Biochemist: The target is the ribosomal subunit interface protein from an unclassified Hyphomonas.

Target sequence: MHIQINTDENVEGSEELSAHISTEIHTRLDRYSEHISRIEVHLSDGNADKSGAHDKRCLIEARIEGRQPEVASDEADTLEGAWSGAAKKLQHVLETTLGKRNHVKGAETIRTGEL

Starting minibinder: SDEDLRIARRYLRRGRRVARRVRRAVRRGDPAADRLMSELLDIFFDFVQAAQAGEVEDPEIIRNTMAALAGDFRSVRRRWVAAKRRAAQ

Modelled complex:
Amino acid sequence: MHIQINTDENVEGSEELSAHISTEIHTRLDRYSEHISRIEVHLSDGNADKSGAHDKRCLIEARIEGRQPEVASDEADTLEGAWSGAAKKLQHVLETTLGKRNHVKGAETIRTGEL
Amino acid sequence: SDEDLRIARRYLRRGRRVARRVRRAVRRGDPAADRLMSELLDIFFDFVQAAQAGEVEDPEIIRNTMAALAGDFRSVRRRWVAAKRRAAQ
Repeated sequence: MHIQINTDENVEGSEELSAHISTEIHTRLDRYSEHISRIEVHLSDGNADKSGAHDKRCLIEARIEGRQPEVASDEADTLEGAWSGAAKKLQHVLETTLGKRNHVKGAETIRTGEL
Repeated sequence: SDEDLRIARRYLRRGRRVARRVRRAVRRGDPAADRLMSELLDIFFDFVQAAQAGEVEDPEIIRNTMAALAGDFRSVRRRWVAAKRRAAQ
């Protein structure tokens, strides 16, 4: 699973920030890592003078082998809030789309098959 | 709903129009490409805000629209990065 961190010109990027985000994403999504070829993270910062309370923005795209890409995003007052919120939403999206492929028929058969 | 699809398609048309402008600007070496890439990202977040405000409610329409807008942004960003790398060689 390859992770790319991109920042816009208004966001101060660093190797420390990129490493921290990459570690968190690996921790959250490791169970899906064999299905994910690439994760692209885009961090942006709106103008602080804008009337929005949430001017930090994160967009995450997970490219999944043999499936449509999955996308999550968040906005927050801080960069950490934005990227951590987007990562949590992406985890939920992947749980819904990849985790729901479990075969439920076996469980129902056990219940209906009587002991 | 039909209303959700109508709204989502409006954002998708805006996104595709701006993405074409980015591709043209990148091909020509036009510095406006940076501003146009920012505009494309703004369209994505404008759609997300519209969905959060309840203007679009169908979860599948929201998910598919976000994916399409993000895909357009990724596509033009890849072209922009590649053009910059070729110019630097």

Structural biologist: All structures and effects on binding discussed here are inferred by computation, not observed.

Biochemist: What does Val48His + Met66Ile do to the binder?

Structural biologist: Val48, on helix 2, grazes target Ser73, and Met66, on helix 3, rests against target Val71. The mutant comes out far behind in the prediction, with no reliable placement. A polar ring or a shorter, branched side chain may fit poorly here, but I can't separate the two.

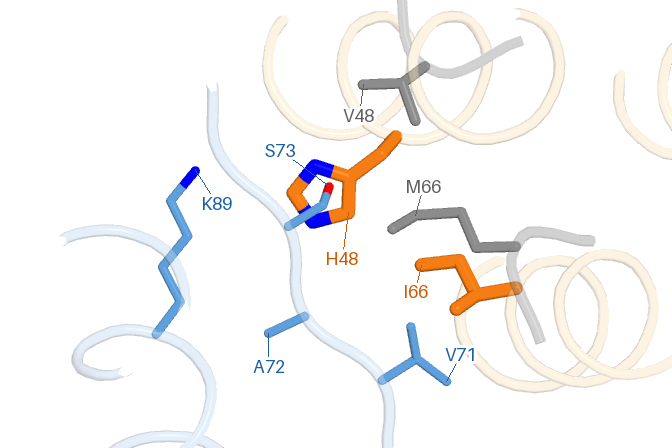
Val48His + Met66Ile near target Val71 and Ser73, with old side chains gray, new ones orange and target residues blue. Throughout, dashed lines are the polar contacts of just the one model drawn; only those that persist from model to model count as bonds in the text.

Biochemist: And Arg74Gln + Arg77Lys, on helix 3?

Structural biologist: Arg74 touches target Glu40 and forms a salt bridge with Glu61, close to the target's Arg63. Arg77 hydrogen-bonds to target Asn6 and touches His42. Computed binding drops sharply, and no clear pose emerges. Losing the bridge or arginine's reach could be responsible.

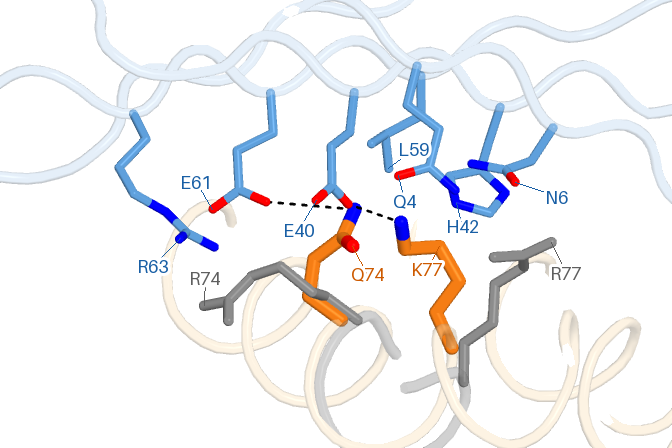
Arg74Gln + Arg77Lys near target Asn6, His42 and Glu61.

Biochemist: What about Phe73Leu?

Structural biologist: Phe73, on helix 3, lies against target His42. By the model, this mutant is much less likely to bind. Leucine still reaches the histidine, but binder Ala70 leaves target Leu59. A flat ring probably fills this space better.

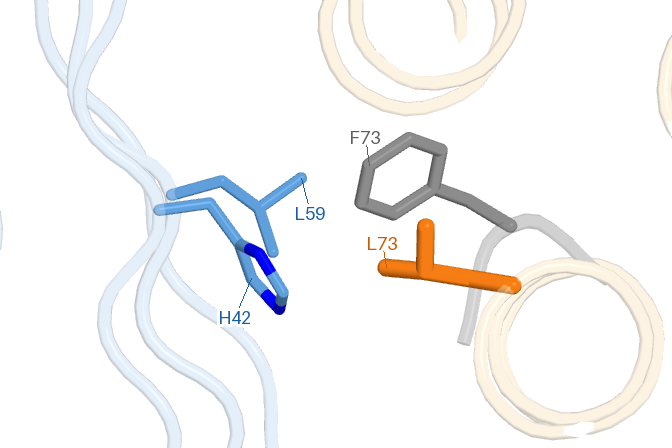
Phe73Leu beside target His42 and Leu59.

Biochemist: How does Arg77Trp fare, given the arginine's contacts with target Asn6 and His42?

Structural biologist: It comes out about level in the prediction, so the parent sequence stays. Tryptophan touches both without the hydrogen bond. Binder Lys84 gains a salt bridge to target Glu9, while binder Arg74 leaves target Glu40. The broad ring and new bridge may offset the losses.

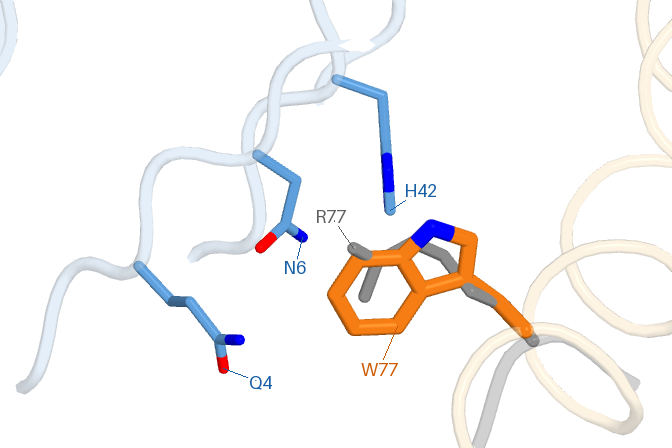
Arg77Trp beside target Gln4, Asn6 and His42.

Biochemist: What happens with Phe45Tyr + Phe73Asn?

Structural biologist: Phe45, on helix 2, sits against target Arg57, Ser73 and Glu75, while Phe73 meets target His42. The pair is expected to reduce affinity greatly, and the binder's position becomes uncertain. Both mutations add polarity where nonpolar packing may be needed.

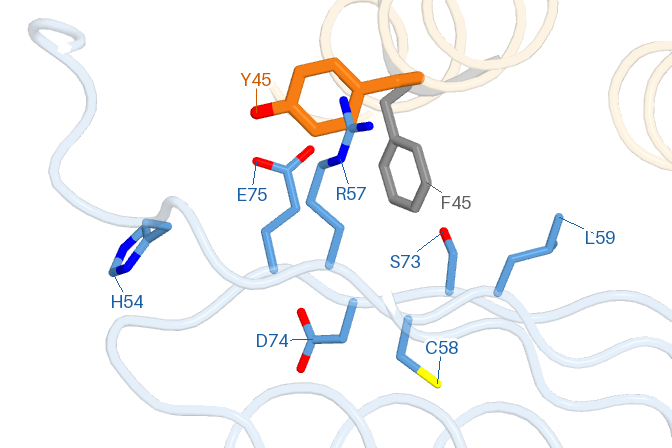
Phe45Tyr overlaid on the earlier pose, near target Arg57, Ser73 and Glu75.

Biochemist: And Phe44Leu + Phe73His?

Structural biologist: Besides the ring facing target His42, this replaces Phe44 on helix 2, which covers target Leu59, Val71 and Ser73. The mutant falls far behind in the prediction. His73 still meets the target histidine, but Leu44 keeps only target Leu59. Reduced hydrophobic coverage is plausible, though either mutation could be responsible.

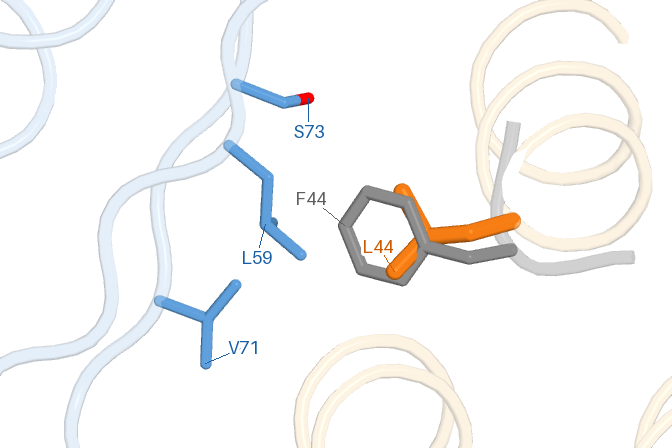
Phe44Leu near target Leu59, Val71 and Ser73.

Biochemist: What does Phe45Gln do?

Structural biologist: It removes the ring lying across target Arg57, Ser73 and Glu75. Computed binding goes down steeply, with no dependable pose. A flexible amide probably cannot replace that broad nonpolar surface.

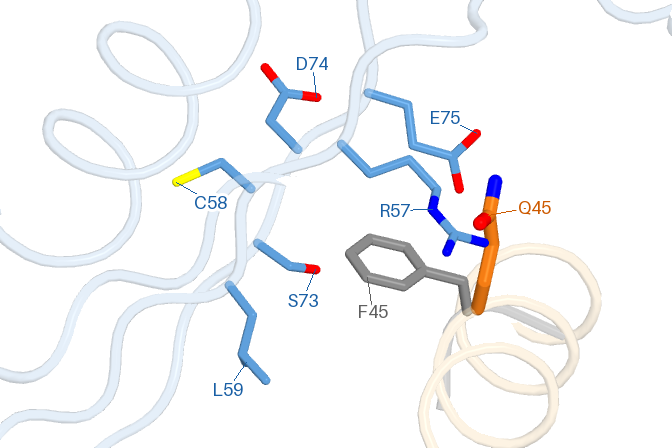
Phe45Gln overlaid on the earlier pose, near target Arg57, Ser73 and Glu75.

Biochemist: How about Arg63Glu, on the binder's helix 3?

Structural biologist: That arginine forms a salt bridge with target Glu70. The mutant is far less likely to bind, by the model, and has no settled placement. Reversing the charge likely turns attraction into repulsion.

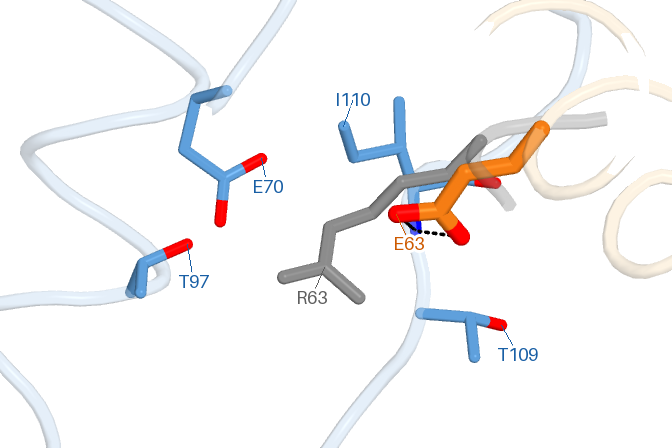
Binder Arg63Glu near target Glu70.

Biochemist: And Trp80Tyr?

Structural biologist: Trp80, further along helix 3, has no consistent target contact. The mutant comes out ahead in the prediction and becomes the parent sequence. Tyrosine has no consistent contact either. Binder Gln52 newly touches target Leu115, but the contacts don't clearly explain the gain.

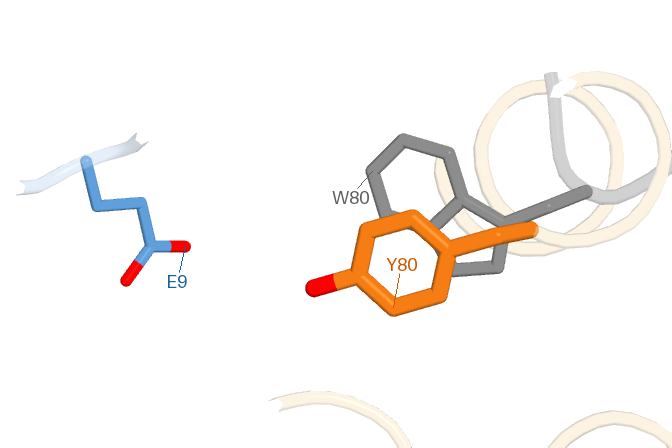
Trp80Tyr with target Glu9.

Biochemist: On that background, what does Arg63Tyr do?

Structural biologist: Binder Arg63 pairs with target Glu70, though it also lies near target Arg67. Computed binding falls a long way. The binder shifts, and tyrosine settles against the target's loop residues Gln68 and Pro69. As with glutamate, losing the positive charge may be the cost.

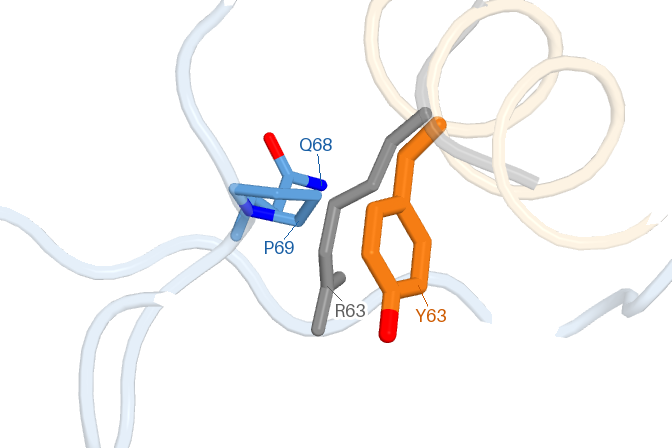
Arg63Tyr near target Gln68 and Pro69, with the old binder overlaid on the new pose.

Biochemist: What about Arg74Asn?

Structural biologist: Arg74 bridges to target Glu61 and leans on the target's Arg63. The mutation is expected to reduce affinity severely, leaving no trustworthy pose. That suggests the salt bridge outweighs the neighboring like charge.

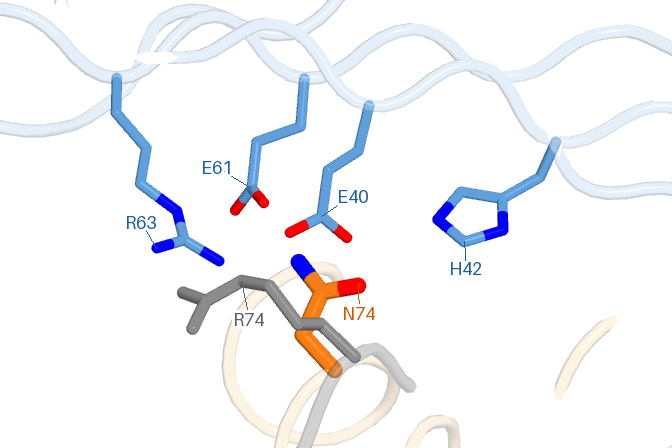
Arg74Asn overlaid on the earlier pose, near target Glu61 and Arg63.

Biochemist: And Arg77Glu?

Structural biologist: In this parent sequence, Arg77 rests on target Asn6. The model makes the mutant much less likely to bind and cannot place it reliably. Glutamate may be too short, or its charge unwelcome near the target's acidic residues.

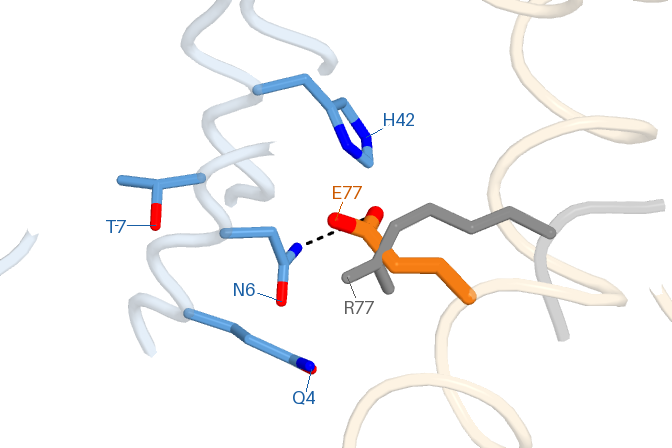
Arg77Glu near target Asn6 and His42.

Biochemist: What happens with Gln49Met + Gly71Arg?

Structural biologist: Gln49, on helix 2, hydrogen-bonds to target Glu75, and Gly71, on helix 3, just brushes target Glu61. Computed binding goes up, so both mutations join the parent sequence. Met49 lies against target Ser73 and Glu75, while Arg71 finds no steady partner.

The pose shifts. Binder Leu41 reaches target His42, binder Phe45 reaches target Asp74, and binder Asp46 forms a salt bridge with target Arg57. Contacts with target Leu115 disappear, and binder Phe44 leaves target Ser73. Methionine may improve packing, and replacing glycine may steady the helix, but neither effect is isolated.

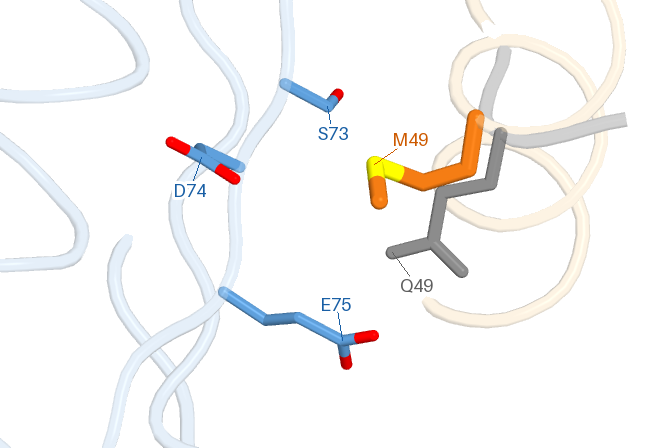
Gln49Met near target Ser73, Asp74 and Glu75, with the old binder overlaid on the new pose.

Biochemist: How does Asn64Asp + Arg77Tyr compare?

Structural biologist: Asn64, on helix 3, skims target Gln68. Arg77 now touches target His42 and hydrogen-bonds to Asn6 again. The prediction puts the mutant far behind. Asp64 remains marginal, and Tyr77 keeps both partners without the hydrogen bond. The binder moves, its Arg63 regaining target Glu70 but its Leu41 and Phe45 losing contacts. Those losses may outweigh the gains.

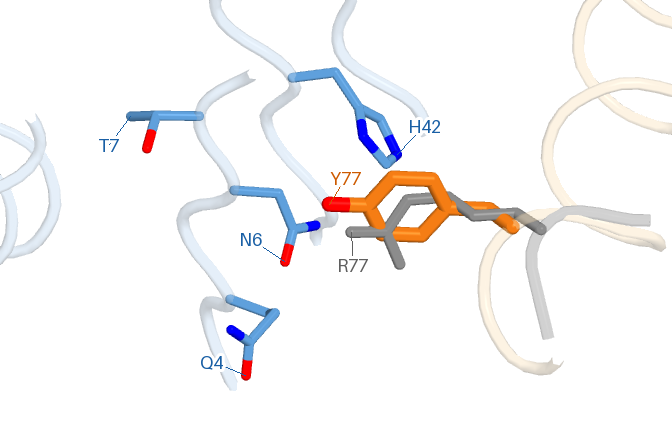
Arg77Tyr, from Asn64Asp + Arg77Tyr, near target Asn6 and His42.

Biochemist: And Val48Thr + Arg77Tyr?

Structural biologist: This replaces the same arginine along with Val48, which now nestles against target Val71, Ala72 and Ser73. A large reduction in affinity is expected. Thr48 only grazes target Ser73, Tyr77 again lacks the hydrogen bond, and the shifted binder loses its Asp46 salt bridge. Threonine's hydroxyl may suit this patch poorly, but its share is unclear.

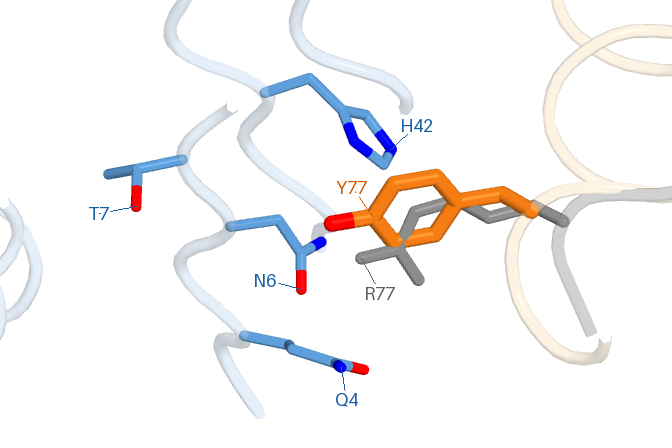
Arg77Tyr, from Val48Thr + Arg77Tyr, near target Asn6 and His42.

Biochemist: What about Phe44Val?

Structural biologist: Phe44 spans target Leu59 and Val71. Computed binding goes down. Valine keeps only the Leu59 contact, probably being too short to cover both hydrophobic side chains.

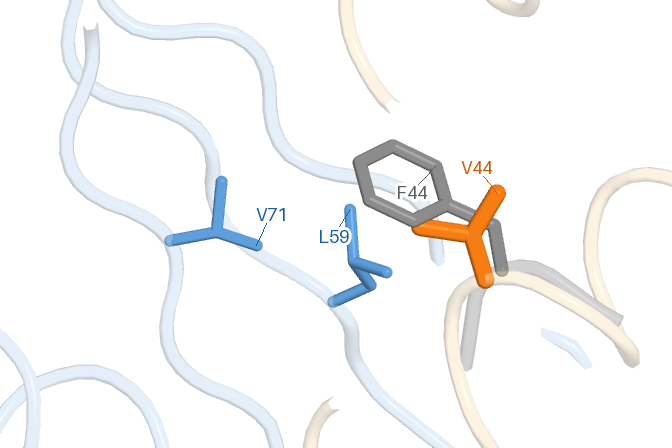
Phe44Val beside target Leu59 and Val71.

Biochemist: And Arg77Tyr alone, facing target Asn6 and His42?

Structural biologist: It is far less likely to bind, by the model, so it could account for both double mutants containing it. Tyrosine touches both residues, but the hydrogen bond goes and the pose shifts, costing binder Leu41 and Phe45 contacts. Tryptophan also lacks that bond yet is tolerated in the starting sequence, so shape or background probably matters too.

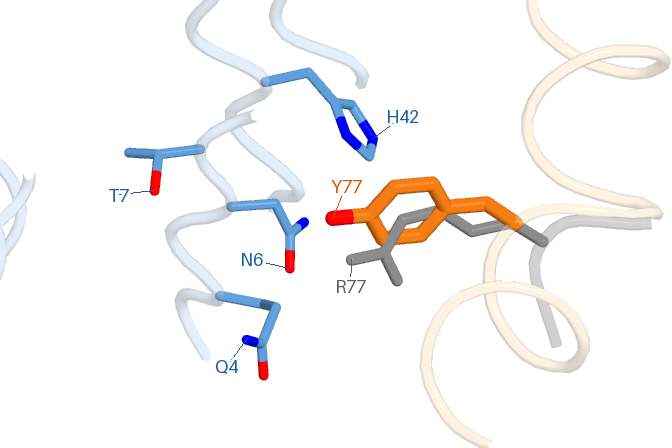
Arg77Tyr near target Gln4, Asn6, Thr7 and His42.

Biochemist: Which design is best overall?

Structural biologist: Trp80Tyr + Gln49Met + Gly71Arg, which comes out far ahead of the start in the prediction, with a confidently modelled interface.

Its sequence: SDEDLRIARRYLRRGRRVARRVRRAVRRGDPAADRLMSELLDIFFDFVMAAQAGEVEDPEIIRNTMAALARDFRSVRRRYVAAKRRAAQ

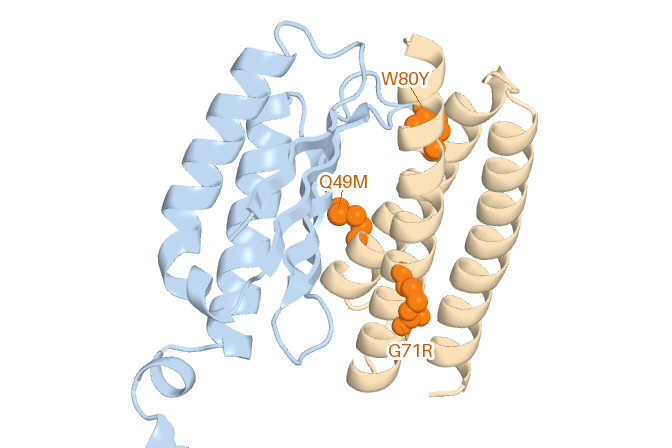
The final complex, with the target pale blue, the binder pale orange and the side chains from Gln49Met, Gly71Arg and Trp80Tyr as orange spheres.

Biochemist: So what does this target want from a binder?

Structural biologist: The predictions favor hydrophobic side chains laid across the target's strands, flanked by charged partners. On binder helix 2, that means Phe44 over target Leu59 and Val71, and Phe45 between target Arg57 and Glu75. Binder Val48 and Met49 extend the packing around target Ser73, though neither is changed alone. Binder Asp42 and Asp46 pair with target Arg57, but are never varied.

On helix 3, they favor Phe73 against target His42, a long positive side chain at 74 for target Glu61, and Arg77 at target Asn6, where tryptophan is the only tolerated replacement seen. Binder Arg63 is worth keeping, although its salt bridge is absent from the final pose, and Tyr80 is favored without a clear contact explanation.

The predictions disfavor shrinking the binder's interface phenylalanines or making them polar, removing the positive charge at its positions 63 or 74, and putting glutamate or tyrosine at 77.